# Mutating a minibinder against Immunity protein 22

The target was the bacterial Immunity protein 22, or possibly one domain of it.

Target sequence: MDITPPAPNRKIHVWIGTSEQRDDDAWHSYFDLEGRGCACGFCRDTGVEWFDFDFFSSHYAGDIVDVQQVIGVVPYSDQFDVEINAACEAHGIAQANACFTMVDFDGTTRVGQRYNDLVLVGVFGFAA

Starting binder sequence: SLRALERELKKRIREEVKSLPFKTKQKRFEAKIDAMDILLNAVRRGFSEEQLLEVFEKIKEYLRAAAAQ

Backbone model:
């Protein structure tokens, strides 16, 4: 039985920045699908009716830290370390308190635009 | 049904990933992605229910090995 993973041409969207939200639940409500469609902020901002939460990750830190500490929790970031650091520098992000990511996401996005107070810093390639 | 089995196996993958002692959140997430990819690829390829259960046993082996590293 062949259980080989899909082809290596994968992408991950990474949002990084500083949220002023003090309530972890309020920050995460942006992603709440409510079971039936595109009610959440993320769906509205990306033009999708639904996204697969299994391919979503998030990190909401209580404190503002050097951006490298946030990059360090981004899945697969060792494969695009140079690129993501350059992207953060290009967007003026030296410190952050949060990030979220989406693997294989096909929604409409704009690099440099703010989503839930964070900036989409880039869409990076990786091999699973 | 195959849809019902797929949903159940995704649930079991989530539970297995949560229960294993991965060293970091990102490694846990990476392993989950790999496991989901294996399952979804098998479904896309038209695997039977018996074959999907065999795939799930392989997924558990993968997850345990990944967590041990």

All structures and binding effects here were computed rather than measured, and they may be mistaken.

Mutant 1. The first mutation was I to N at position 38, in the binder's second helix, where isoleucine rested against target I3. With asparagine, the binder was predicted to grip the target far worse than the starting design, which remained the incumbent. No reliable binding arrangement emerged. A polar amide was probably a poor substitute for this hydrophobic contact.

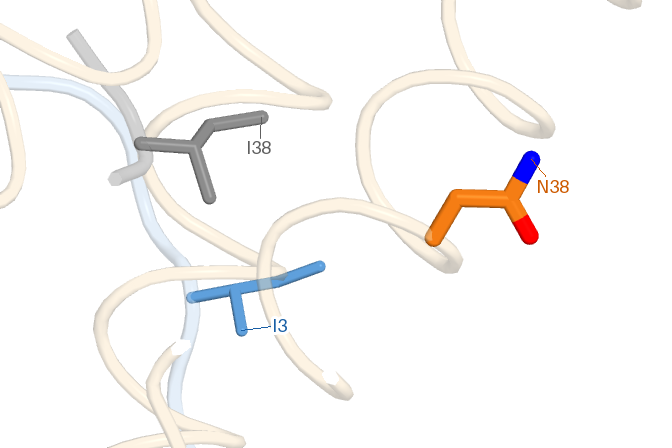
I to N at position 38, overlaid on the incumbent's pose near target I3, with the old side chain gray, the new one orange and target residues blue. Each close-up shows one of several predicted models, with close polar atoms joined by dashes; the text goes by what most predictions agree on, which may be fewer bonds.

Mutant 2. K to H at position 32 replaced a second-helix lysine that lay against target D54 and hydrogen-bonded to its backbone. With histidine, predicted binding weakened sharply. The binder could not be placed with confidence, perhaps because histidine, shorter and mostly neutral, lacked lysine's reach and charge.

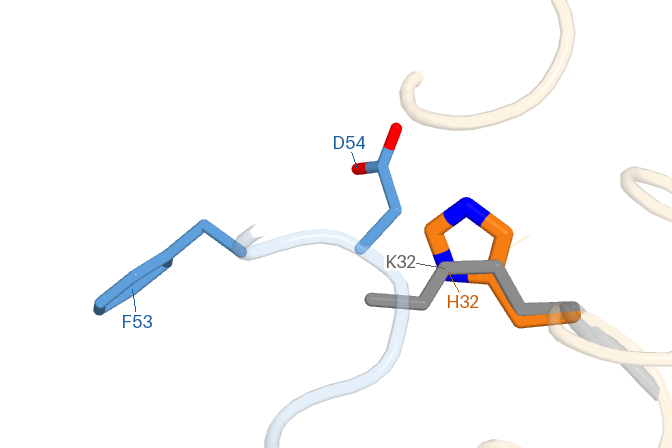
K to H at position 32, overlaid on the incumbent's pose near target F53 and D54.

Mutant 3. E to Y at position 30 changed a second-helix glutamate that touched target P75 and Y76, with hydrogen bonds involving its own backbone and that of Y76. Compared on predicted binding, the incumbent had the advantage. Tyrosine kept the packing and the bond to the target's backbone, but lost the bond from its own. Binder Q26 also left target V73, and new salt bridges from binder K10 to target D52 and D54 apparently did not compensate.

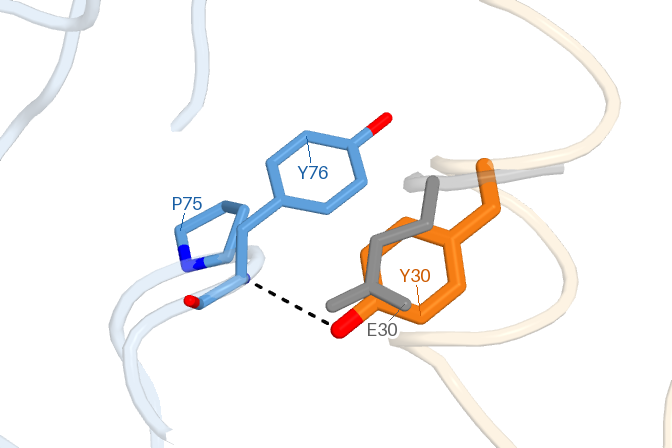
E to Y at position 30, beside target P75 and Y76.

Mutant 4. Q to L at position 26 replaced a second-helix glutamine that touched target V73 and hydrogen-bonded to the backbone of target G72. With leucine, the binder's modelled grip was far worse. No dependable pose was found, plausibly because leucine's side chain could not supply that hydrogen bond.

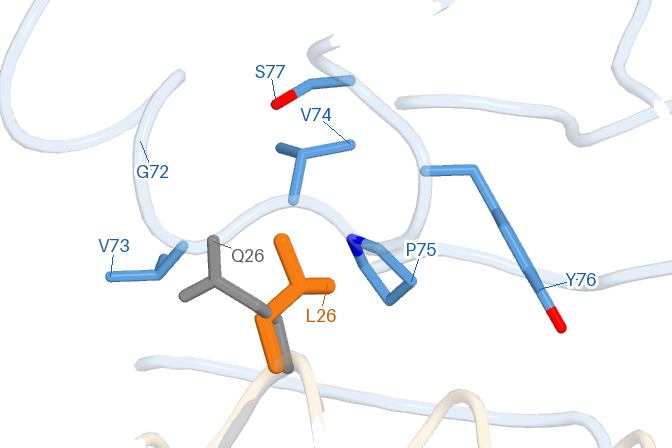
Q to L at position 26, overlaid on the incumbent's pose near target G72 through S77.

Mutant 5. E to S at position 30 shortened the residue lying against target P75 and Y76. With serine, computed binding weakened greatly. Serine touched and hydrogen-bonded to target Y76, and binder K10 gained a salt bridge to target D52. Contact with the proline was lost, however, suggesting that serine was too short to cover this loop.

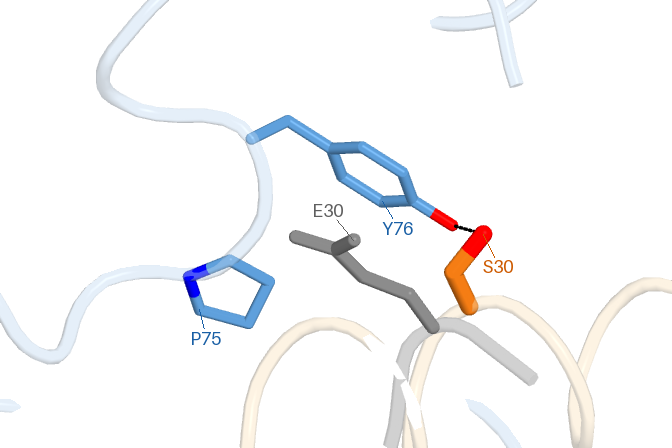
E to S at position 30, beside target P75 and Y76.

Mutant 6. Q to I at position 51 altered a third-helix residue with no consistent target contact. In predicted binding, mutant and incumbent were roughly tied, so the incumbent stayed. Isoleucine reached target M1, but touching the end of the chain seemed to add little.

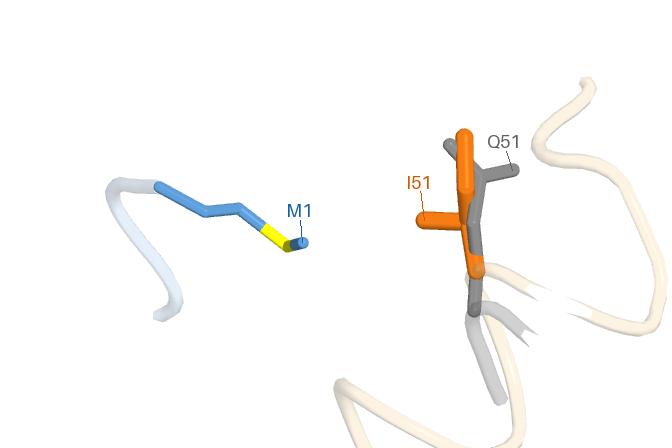
Q to I at position 51, with target M1.

Mutant 7. E to D at position 54 shortened another third-helix residue that made no lasting contact. With aspartate, the binder was expected to grip about the same, and the mutation was not kept. The new residue did not engage the target either, which probably explained the indifference.

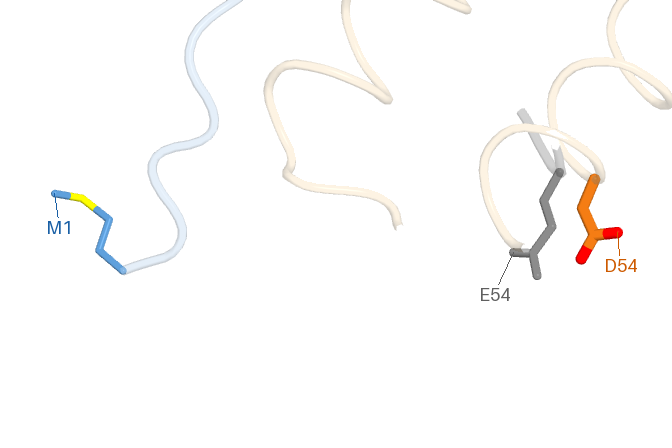
E to D at binder position 54, with target M1.

Mutant 8. I to K at position 33 replaced a second-helix isoleucine that sat against target F55. With lysine, predicted binding fell steeply. The complex had no trustworthy arrangement, and the likely problem was the cost of burying a charge in a hydrophobic patch.

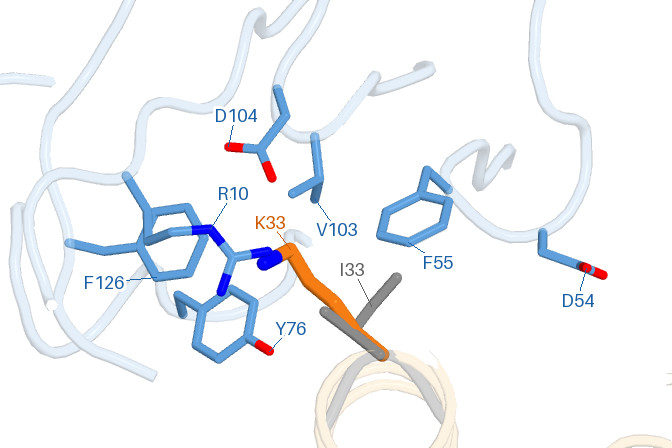
I to K at position 33, overlaid on the incumbent's pose near target residues including F55, Y76 and V103.

Mutant 9. R to D at position 14 changed a first-helix arginine that formed a salt bridge with target D54. The computed binding comparison favored the incumbent by a wide margin. The mutant's placement was uncertain, presumably because reversing the charge turned attraction into repulsion.

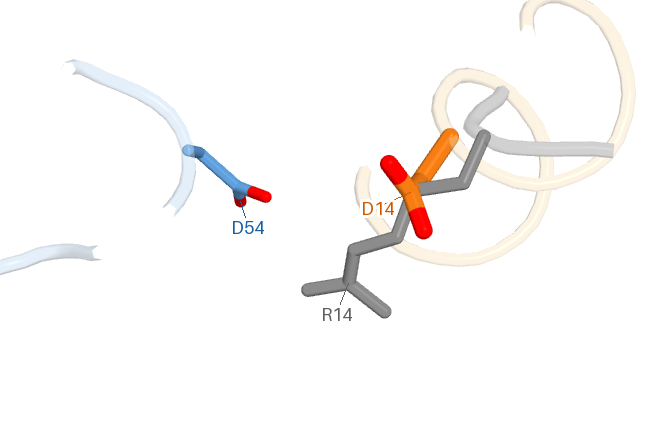
R to D at position 14, with target D54.

Mutant 10. E to W at position 30 again replaced the glutamate contacting target P75 and Y76. With tryptophan, the binder was predicted to hold the target much less well. No convincing pose resulted. The bulky indole may have been unable to reproduce glutamate's fit and hydrogen bonding.

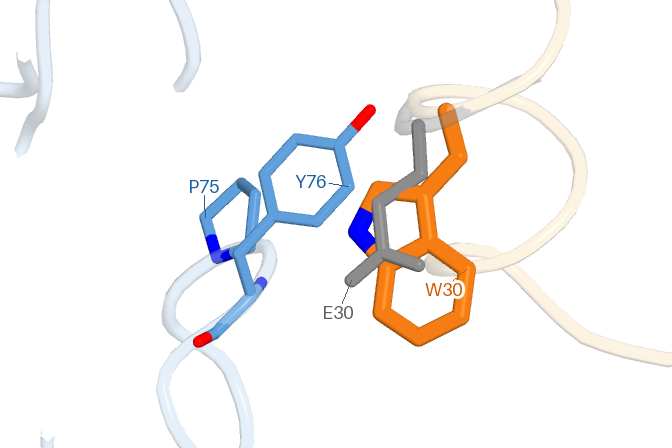
E to W at position 30, with target P75 and Y76.

Mutant 11. D to S at position 37 replaced a second-helix aspartate that formed a salt bridge with target R10. With serine, predicted binding improved greatly, and this mutant became the incumbent. Serine hydrogen-bonded to R10, while target Y76 gained packing from binder I33 and a hydrogen bond from binder D34. A small neutral residue may have let the helix settle better. Stripping water from a charge is costly, and a salt bridge does not always repay that cost.

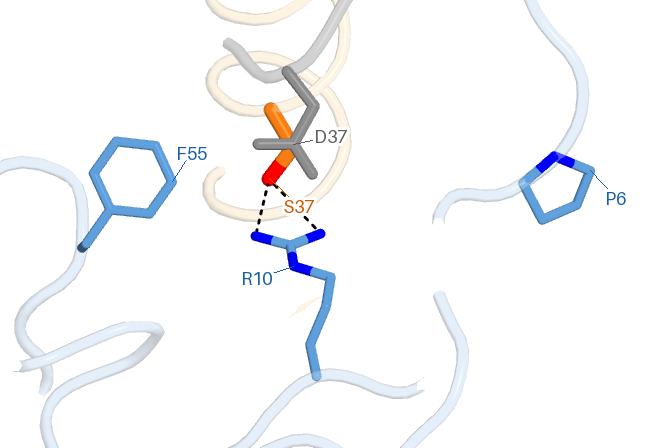
D to S at position 37, among target P6, R10 and F55.

Mutant 12. Q to L at position 26 was now made alongside binder S37. Here glutamine lay along target G72, V73 and V74, hydrogen-bonding to the G72 and V74 backbones and to target S77. On predicted binding, the advantage went to the incumbent. Leucine touched target V73 and P75, and binder S37 reached target P6, but packing seemingly could not replace the lost hydrogen bonds.

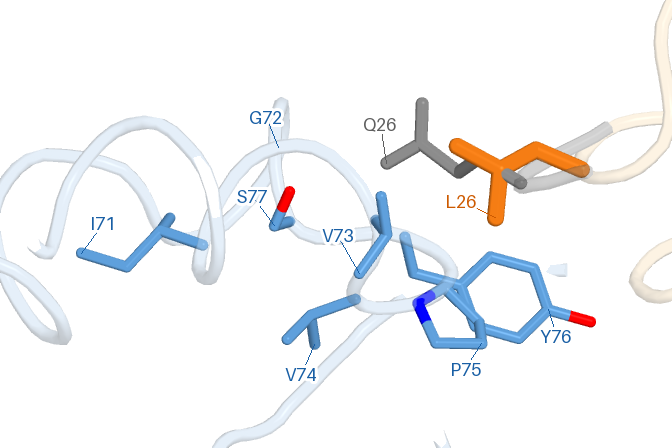
Q to L at position 26, beside target I71 through S77.

Mutant 13. K to D at position 32 replaced the lysine resting on target D54. With aspartate, the binder's computed grip was far poorer. It could not be positioned reliably, consistent with repulsion between neighboring acidic side chains.

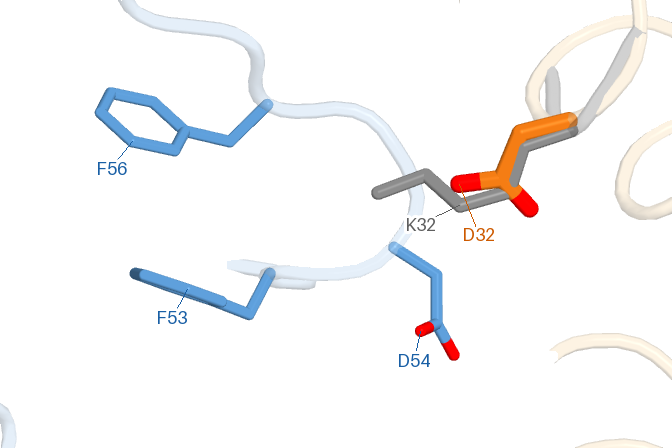
K to D at position 32, overlaid on the incumbent's pose near target F53, D54 and F56.

Mutant 14. K to R at position 32 exchanged that same lysine, against target D54, for another basic residue. With arginine, modelled binding improved, giving a new incumbent that carried both S37 and R32. Arginine hydrogen-bonded to the backbones of target D54 and F56 and to target S57. Its long side chain and broad guanidinium group probably reached acceptors that lysine could not span.

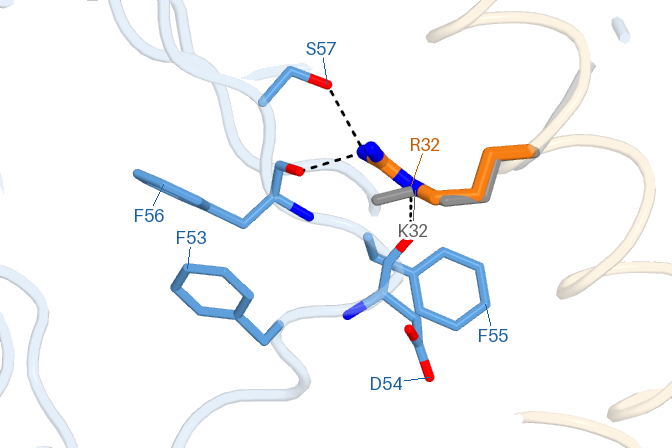
K to R at position 32, beside target F53 through S57.

Mutant 15. S to Y at position 37 enlarged the residue hydrogen-bonded to target R10. In predicted binding, the incumbent held a large advantage. Tyrosine touched target R10, F55 and V103 and hydrogen-bonded to target D104. Although other contacts also formed, binder K10 lost its salt bridges to target D52 and D54, and binder K25 traded its hydrogen bond with target H59 for one with the backbone of target S58. The ring may have pushed the binder out of its preferred position.

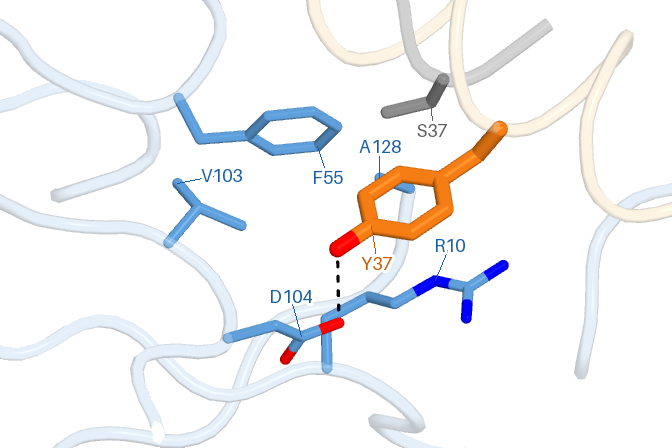
S to Y at position 37, among target R10, F55, V103, D104 and A128.

Mutant 16. S to T at position 37 added a methyl group to the serine bonded to target R10. With threonine, the binder was predicted to grip about equally well, so serine stayed. Threonine kept the hydrogen bond and also leaned on R10, while binder D34 lost its packing against target Y76. Either small hydroxyl residue appeared to suit the site.

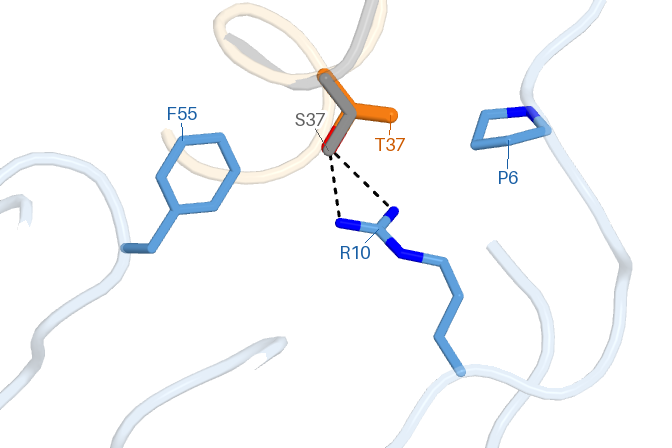
S to T at position 37, among target P6, R10 and F55.

Mutant 17. E to F at position 30 replaced the glutamate that still touched target P75 and Y76 and hydrogen-bonded to the latter. With phenylalanine, expected binding weakened. The ring kept the packing but made no hydrogen bonds. Binder F29 and R32 gained contacts, whereas binder K25 and Q26 lost some. As with the other replacements here, glutamate's combination of reach and polarity seemed hard to match.

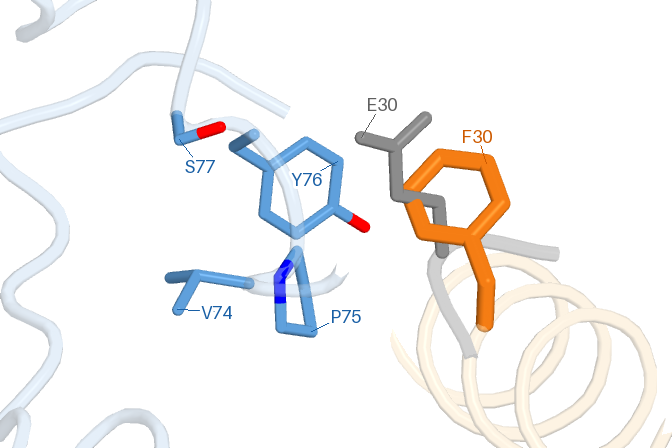
E to F at position 30, beside target V74 through S77.

Mutant 18. I to T at position 38 changed an isoleucine that, in this incumbent, had no persistent target contact. The predicted binding comparison was essentially a tie, and isoleucine was retained. Threonine touched target I3. Its branched shape may have mimicked isoleucine better than asparagine had, or the position may have mattered less by now.

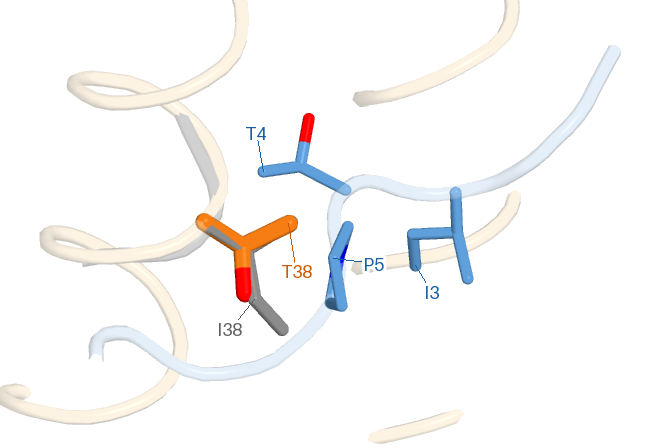
I to T at position 38, near target I3, T4 and P5.

Mutant 19. Q to W at position 26 replaced the glutamate hydrogen-bonded to target G72, V74 and S77. With tryptophan, the binder was modelled to grip less well. The ring touched only target V73. Binder K25 gained a bond to the backbone of target S58, but binder K25 and F29 left V73, and binder R32 lost its bond to target S57. Missing hydrogen bonds and added bulk probably both contributed.

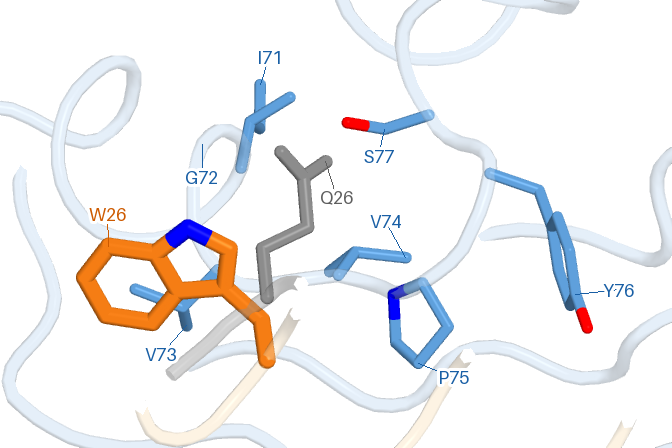
Q to W at position 26, beside target I71 through S77.

The best design overall was mutant 14, which combined D to S at position 37 with K to R at position 32. Its predicted binding was far better than that of the starting design, and its interface was modelled with confidence.

Final binder sequence: SLRALERELKKRIREEVKSLPFKTKQKRFEARIDAMSILLNAVRRGFSEEQLLEVFEKIKEYLRAAAAQ

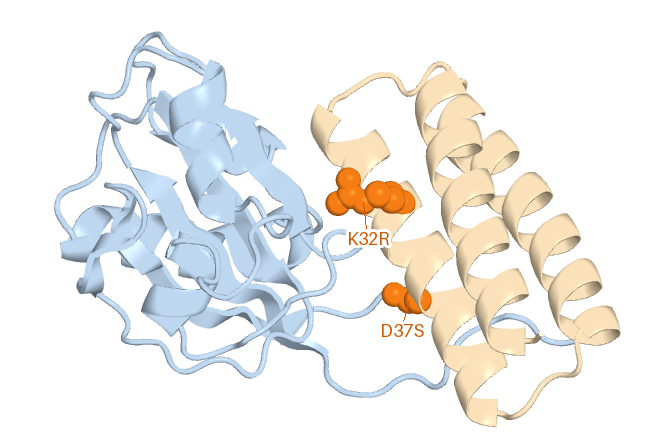
The final complex, with the target pale blue, the binder pale orange and the mutated side chains, R32 and S37, as orange spheres.

The predictions favored a binder whose second helix set hydrophobic side chains against the target, with polar ones close by. Binder F29, I33, M36 and L40 together covered target F55, V73, P75, Y76 and V103, although only position 33 of these was varied. Near target D52 and D54, long basic residues were favored: binder K10 and R14 formed salt bridges, and arginine at position 32 bonded to the target's backbone. Along target G72 through S77, the preferred binder residues were glutamine at 26 and glutamate at 30, each combining packing with hydrogen bonds. Opposite target R10, position 37 did best with serine or threonine.

The predictions argued against acids at binder positions 14 and 32, histidine at 32, lysine at 33, leucine or tryptophan at 26, serine or aromatic rings at 30, and aspartate or tyrosine at 37. Asparagine at 38 was also disfavored, at least in the starting design, while the mutations tried at 51 and 54 made little difference.